Scientist: The target is a putative nucleotidyltransferase: MQVEELRNIILKALSDLNIQKVILFGSYSKGCQTSDSDIDLLVVTNDDFMPDSFMQKMAIKTKISKALGVLREVSDIDLIVHTKPMYERFLKLDSGFKRELLKTGTILYEANNA

The starting nanobody, numbered sequentially along its chain, is: EVQLVESGGGLVQPGGSLRLSCAASGFSFTSRDIIGWVRRAPGKGEELVARLFISYGVTSYADSVKGRFTISADISKNTAYLQMNSLRVEDTAVYYCAKVGGKRAFYLEGFAYWGQGTLVTVSS

Predicted structure:
Amino acid sequence: MQVEELRNIILKALSDLNIQKVILFGSYSKGCQTSDSDIDLLVVTNDDFMPDSFMQKMAIKTKISKALGVLREVSDIDLIVHTKPMYERFLKLDSGFKRELLKTGTILYEANNA
Amino acid sequence: EVQLVESGGGLVQPGGSLRLSCAASGFSFTSRDIIGWVRRAPGKGEELVARLFISYGVTSYADSVKGRFTISADISKNTAYLQMNSLRVEDTAVYYCAKVGGKRAFYLEGFAYWGQGTLVTVSS
Repeated sequence: MQVEELRNIILKALSDLNIQKVILFGSYSKGCQTSDSDIDLLVVTNDDFMPDSFMQKMAIKTKISKALGVLREVSDIDLIVHTKPMYERFLKLDSGFKRELLKTGTILYEANNA
Repeated sequence: EVQLVESGGGLVQPGGSLRLSCAASGFSFTSRDIIGWVRRAPGKGEELVARLFISYGVTSYADSVKGRFTISADISKNTAYLQMNSLRVEDTAVYYCAKVGGKRAFYLEGFAYWGQGTLVTVSS
């Protein structure tokens, strides 16, 4: 499957939500995916707060997961959801995952922040 | 019994058009369905030529047919279609309608329900 098709589906699925950024990573971003590969997505919402409980984190993720409902029924998706402050903190980490995401990740969507 | 039945194949000259139909039997198409058209040319493997995510209205096409073929569905008629324009000799194949039956919707192996196929021959 082409990354372009996946991008179009995700943009349609999330069109009613206030999303800052969508990044595809893992095997799909590197072009080495198989039928056993998960679709790895990082979604940054336009929320300006830092979640302060597990339940608040899950509520944010559930909103995105529900919007991807049909896609999740027919594909294995590994979904990471950040608010803007969470993403900013993530970018300041010195971690292997951050470095890999920035090196090989594909931006499927990015809002025009003015 | 779940069945997909293709029709509309035949002999056509290069540059011509055909419209293939795929009728569902034993079930009804819903907005949650994902439909594909797969072709098998003589001496070649299966090629997914078009896919439709009905719920999102997203279509995709193989590069070999992009701009010439159009996939669609009419849920009220329980039928999917492949409009084939500007046909070439290379489009000669048996065309199968298929439906996703579970996971792996972006892969050919995710298609669990298949029709018997309809032959399209493009020849002078």

Colleague: The complexes are computer models, so every binding outcome is a prediction rather than a measurement.

Scientist: The first design changes the binder's Val58 to Asn in CDR2 and Glu109 to His in CDR3. What happens?

Colleague: Predicted affinity decreases sharply. In the parent, Val58 rests against target Asn8 and Ile9, while Glu109 hydrogen-bonds to target Ser35. The variant has no reliable pose, and this design cannot separate the two effects.

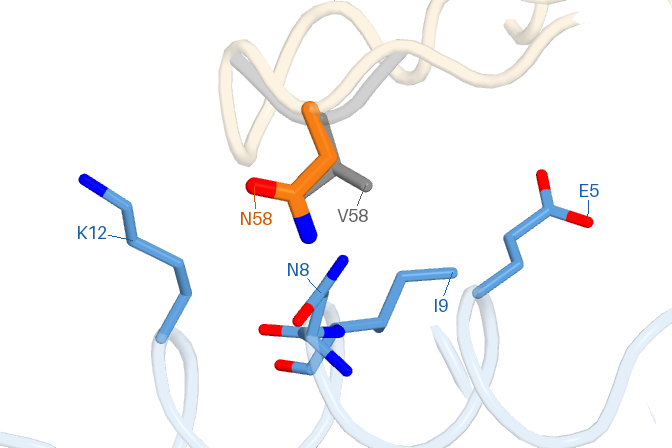
Val58 to Asn, overlaid on the parent's pose near target Asn8 and Ile9, with the old side chain gray, the new one orange and target residues blue. Each close-up shows one of several predicted models, with close polar atoms joined by dashes; the text counts only contacts that most of the models share.

Scientist: What about Arg51 to His in CDR2, with Glu109 to Asp?

Colleague: That is expected to be a much weaker binder. Arg51 forms a salt bridge with target Glu5, which the shorter, mostly neutral histidine may not sustain. Aspartate might likewise fall short of target Ser35. Either mutation could be responsible.

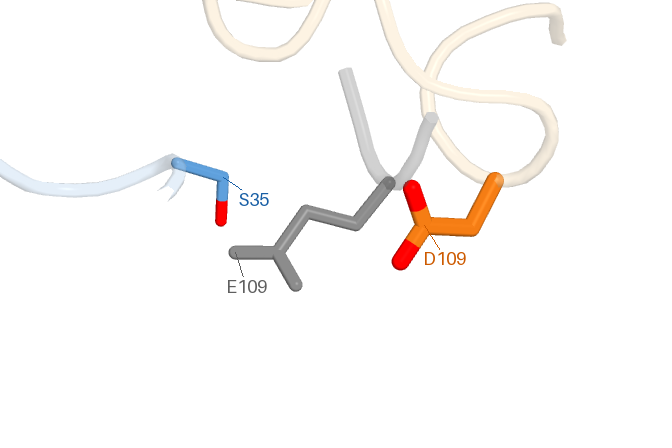
Glu109 to Asp, beside target Ser35.

Scientist: And Arg32 to Lys, in CDR1?

Colleague: Predicted affinity is about the same. Both residues form a salt bridge with target Glu73, suggesting that the positive charge matters more than the group carrying it. Binder Tyr107 also gains contact with target Gln2, but the parent stays.

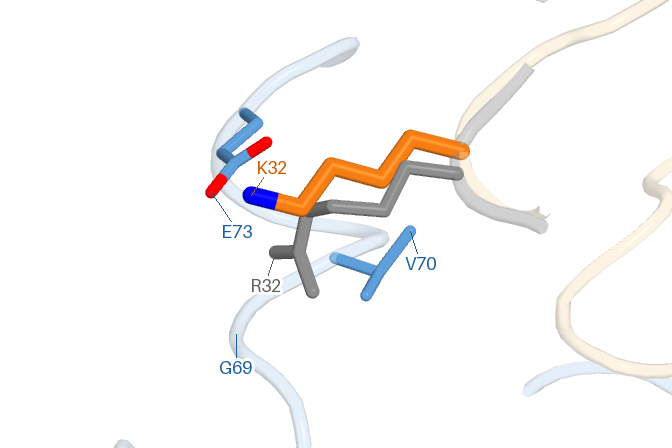
Arg32 to Lys, near target Val70 and Glu73.

Scientist: How does Tyr56 to Arg in CDR2 fare alongside Ala105 to Arg in CDR3?

Colleague: Predicted affinity falls steeply. Tyr56 lies against target Ile9, Lys12, Ala13 and Val70. Ala105 touches target Val74, and their backbones share a hydrogen bond. Long, charged side chains may suit neither of these largely nonpolar spots, though the model cannot place the variant dependably.

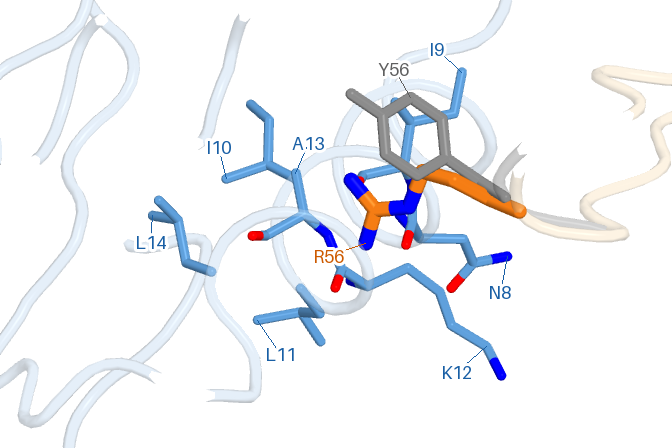
Tyr56 to Arg, overlaid on the parent's pose near target Ile9, Lys12 and Ala13.

Scientist: What does Val58 to Asn do alone?

Colleague: It is expected to give a far weaker binder, even with Glu109 intact. Asparagine is close to valine in size, so the likely cost is putting a polar amide against target Ile9, where it would shed water without a good hydrogen-bond partner.

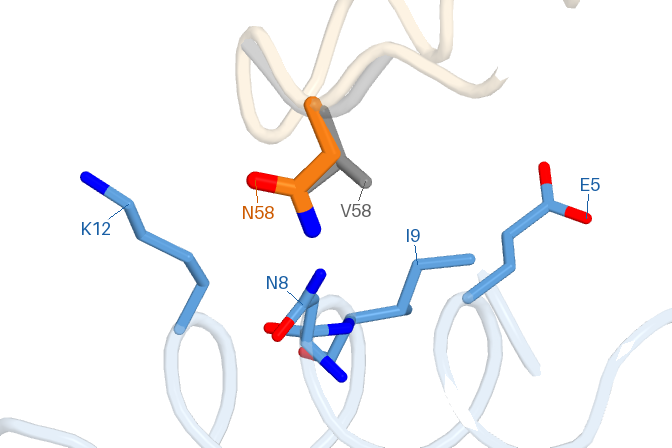
Val58 to Asn, laid onto the parent's pose by target Glu5, Asn8, Ile9 and Lys12.

Scientist: In CDR3, what about Tyr107 to Ile?

Colleague: There is a large decrease in predicted affinity. The tyrosine lies along target Tyr28, Thr34 and Ser35, hydrogen-bonding to Tyr28 and the Thr34 backbone. Isoleucine lacks both ring and hydroxyl, and its short, branched shape probably cannot cover that surface.

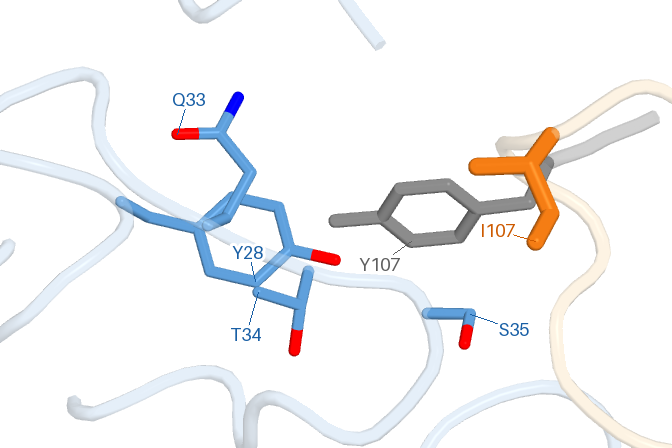
Tyr107 to Ile, near target Tyr28, Thr34 and Ser35.

Scientist: And next door, Phe106 to Val?

Colleague: This design is expected to bind much more weakly. Phe106 nestles among target Leu6, Ile9, Ile39 and Leu71, also touching Glu5 and Ser75. Valine would presumably leave much of that hydrophobic pocket empty.

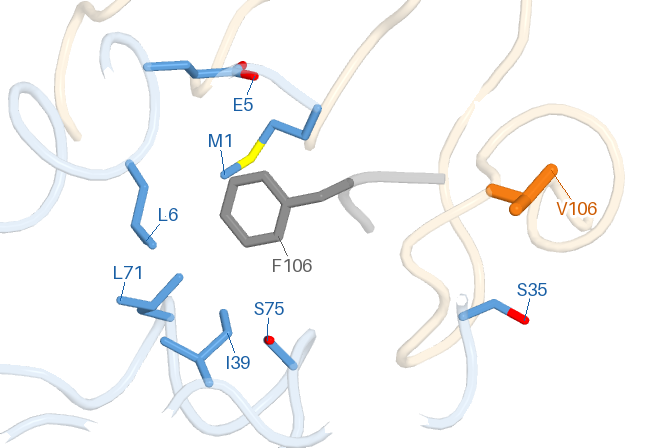
Phe106 to Val, overlaid on the parent's pose among target Leu6, Ile39 and Leu71.

Scientist: What follows from Gly102 to Ala in the same loop?

Colleague: Predicted affinity decreases. Gly102 only grazes target Glu73 and Val74, and the variant's placement is uncertain, so contacts don't explain it. The loop may need a backbone shape that glycine adopts more easily.

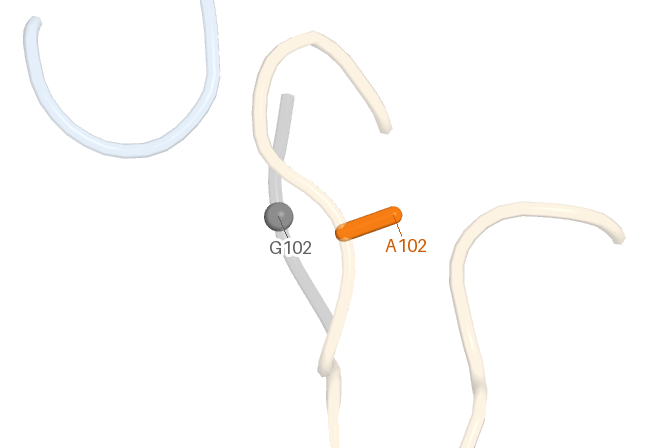
Gly102 to Ala, with no target residue close enough to draw.

Scientist: Suppose Arg32 to Gly comes with Arg51 to Gly?

Colleague: A much weaker binder is expected. Glycine cannot make the salt bridges to target Glu73 and Glu5, and it may also loosen the binder's backbone. How much each mutation costs is unresolved.

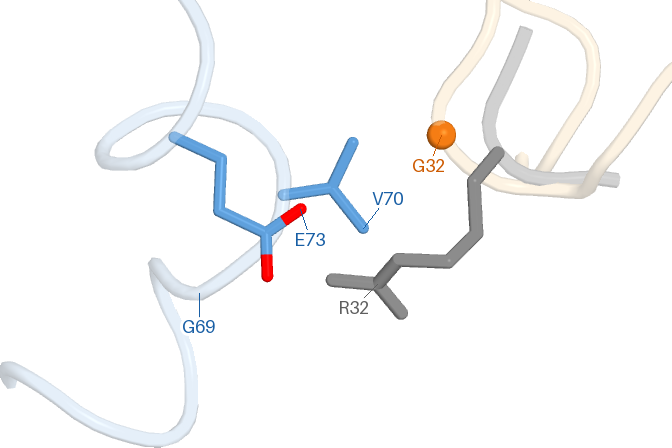
Arg32 to Gly, laid onto the parent's pose near target Val70 and Glu73.

Scientist: How about Val100 to Lys, in CDR3?

Colleague: Predicted affinity drops greatly. Val100 has only a glancing contact with target Val74, too little to account for that. Perhaps a long, charged residue disturbs the packing that supports the loop.

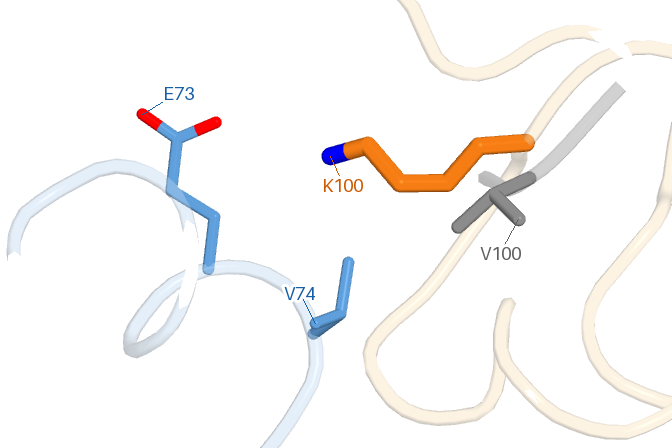
Val100 to Lys, near target Glu73 and Val74.

Scientist: And Arg32 to Glu?

Colleague: That is expected to be a far weaker binder. No trustworthy pose emerges, but the salt bridge to target Glu73 would give way to two neighboring negative charges. Since lysine is tolerated, this position appears to favor a positive one.

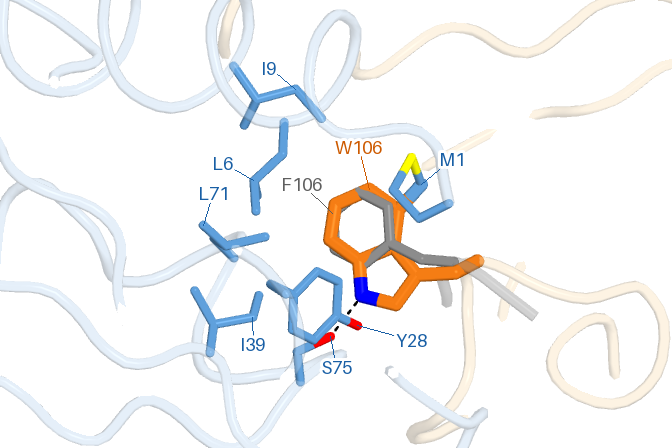
Phe106 to Trp, among target Leu6, Ile9, Ile39 and Leu71.

Scientist: What about Phe106 to Trp?

Colleague: Predicted affinity decreases markedly. Tryptophan is still aromatic, but its double ring may crowd the pocket around target Leu6, Ile39 and Leu71. With valine also disfavored, the site seems fitted to phenylalanine's size. Neither this mutation nor Arg32 to Glu is kept.

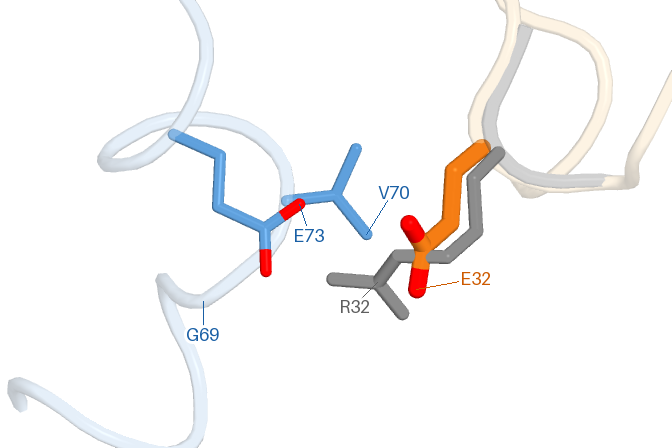
Arg32 to Glu, overlaid on the parent's pose near target Val70 and Glu73.

Scientist: What does Arg104 to Tyr do in CDR3?

Colleague: It greatly decreases predicted affinity. Arg104 forms a salt bridge with target Asp36 and hydrogen bonds to the backbones of target Ser35 and Val74. Tyrosine could in principle keep the backbone pairing with Val74, but it has no positive charge for Asp36, a plausible reason for the loss.

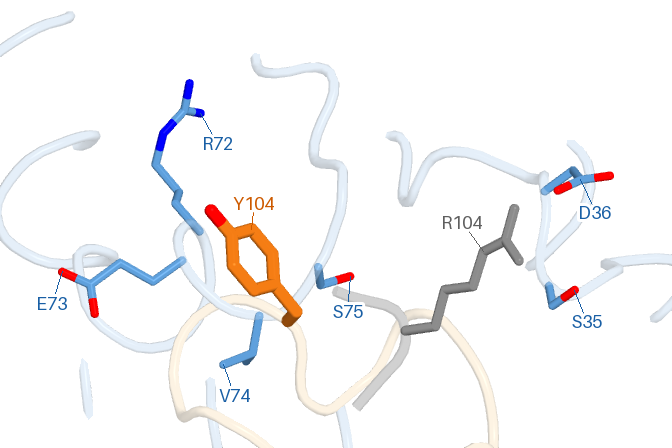
Arg104 to Tyr, laid onto the parent's pose near target Ser35, Asp36 and Val74.

Scientist: And Ile34 to Val, in CDR1?

Colleague: Predicted affinity increases, and this design becomes the parent. Both side chains touch target Val74. Elsewhere, binder Arg32 gains contact with target Val70, while binder Lys103 loses its salt bridge to target Asp76. The smaller residue may let the loops settle differently, but the contacts offer no clear explanation.

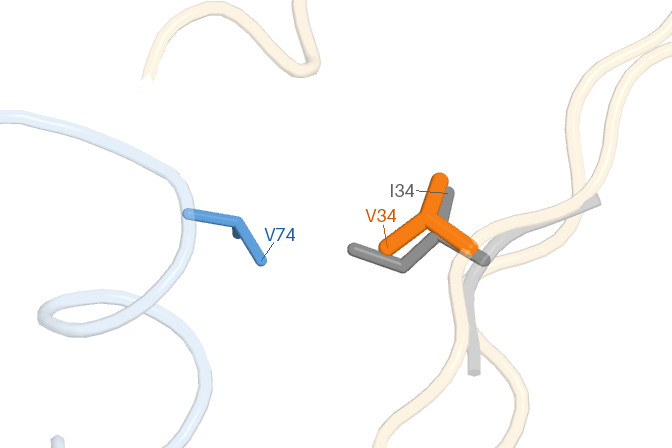
Ile34 to Val, beside target Val74.

Scientist: On that parent, what about Ser55 to Tyr in CDR2?

Colleague: It is expected to be a stronger binder, so Tyr55 is carried forward with Val34. Like serine, tyrosine meets target Val70, and its ring may cover that nonpolar side chain better. Binder Lys103 regains the Asp76 salt bridge but loses a backbone hydrogen bond to target Ser75. Binder Arg32 adds packing against target Glu73, and Phe106 loses touch with target Glu5.

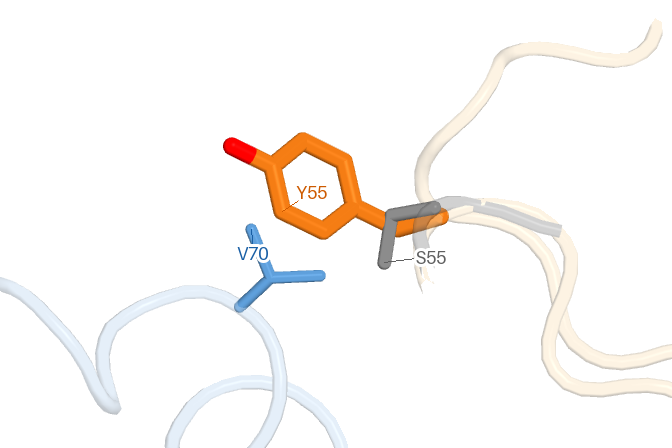
Ser55 to Tyr, beside target Val70.

Scientist: How does Tyr56 to Phe compare?

Colleague: Predicted affinity is essentially unchanged, and the parent keeps Tyr56. Both rings contact target Ile9, Lys12, Ala13, Val70 and Leu71. The hydrogen bond to the Leu71 backbone disappears and a backbone hydrogen bond to Lys12 appears, so the hydroxyl seems dispensable.

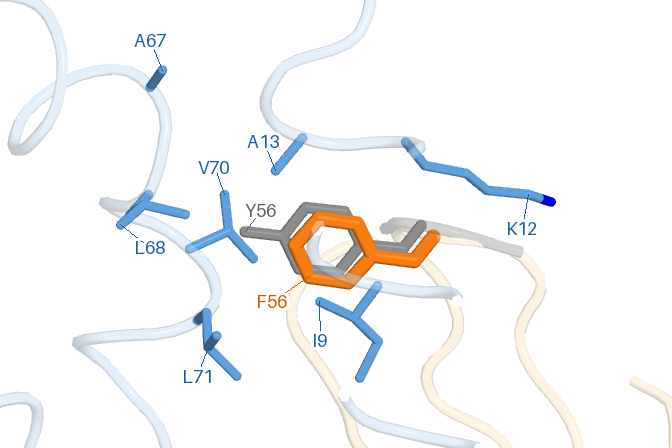
Tyr56 to Phe, near target Ile9, Lys12, Val70 and Leu71.

Scientist: And Tyr56 to Trp together with Tyr107 to Phe?

Colleague: Predicted affinity increases, and both are kept. Trp56 contacts target Ile9, Lys12, Val70 and Leu71, giving up Ala13 and the hydrogen bond to Leu71. Phe107 loses tyrosine's hydrogen bonds but stays against target Tyr28, Thr34 and Ser35, trading Gln2 for Gln33. Other contacts shift too, with binder Phe53 and Val58 now reaching target Glu5. Ring packing may matter more than the hydroxyls, though neither mutation can take the credit alone.

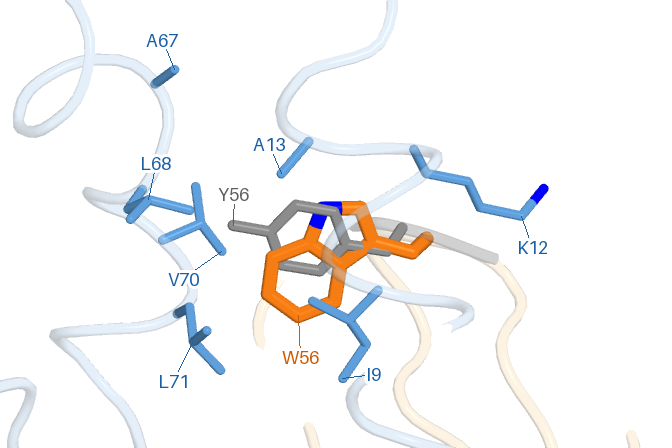
Tyr56 to Trp, near target Ile9, Lys12, Val70 and Leu71.

Scientist: Which design ranks highest overall?

Colleague: The one combining Ile34 to Val, Ser55 to Tyr, Tyr56 to Trp and Tyr107 to Phe. It has a confidently modeled interface and is expected to be a much stronger binder than the start. Its sequence is: EVQLVESGGGLVQPGGSLRLSCAASGFSFTSRDVIGWVRRAPGKGEELVARLFIYWGVTSYADSVKGRFTISADISKNTAYLQMNSLRVEDTAVYYCAKVGGKRAFFLEGFAYWGQGTLVTVSS

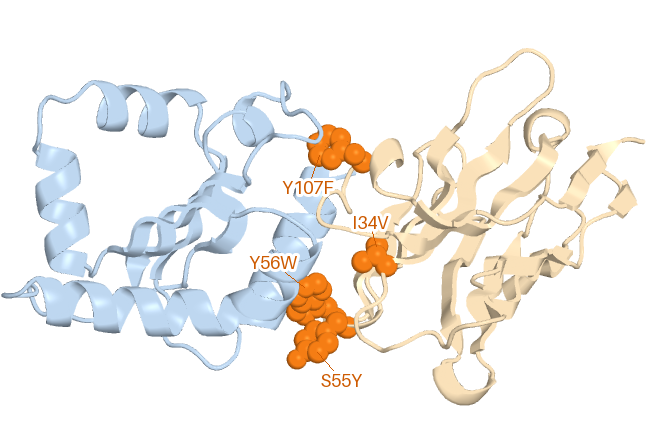
The whole final complex, with the target pale blue, the binder pale orange and side chains that differ from the start as orange spheres.

Scientist: So what does this target want from a binder?

Colleague: The predictions favor aromatic and nonpolar packing. In CDR3, that means phenylalanine at 106 for the pocket of target Leu6, Ile9, Ile39 and Leu71, and a ring at 107 against target Tyr28. In CDR2, it means aromatics at 55 and 56 by target Val70, and valine at 58 against target Ile9. In CDR1, valine is preferred to isoleucine at 34.

Around these, they favor positive charges at binder positions 32 and 104, facing target Glu73 and Asp36. Binder Arg51, Ala105 and Glu109 keep their contacts too, though they change only in paired mutations, so their individual importance is less certain.

The predictions argue against shrinking or enlarging Phe106, removing the ring at 107, putting asparagine at 58, reversing the charge at 32 or replacing Arg104 with tyrosine. They also favor keeping Val100 and Gly102, even though both hardly meet the target.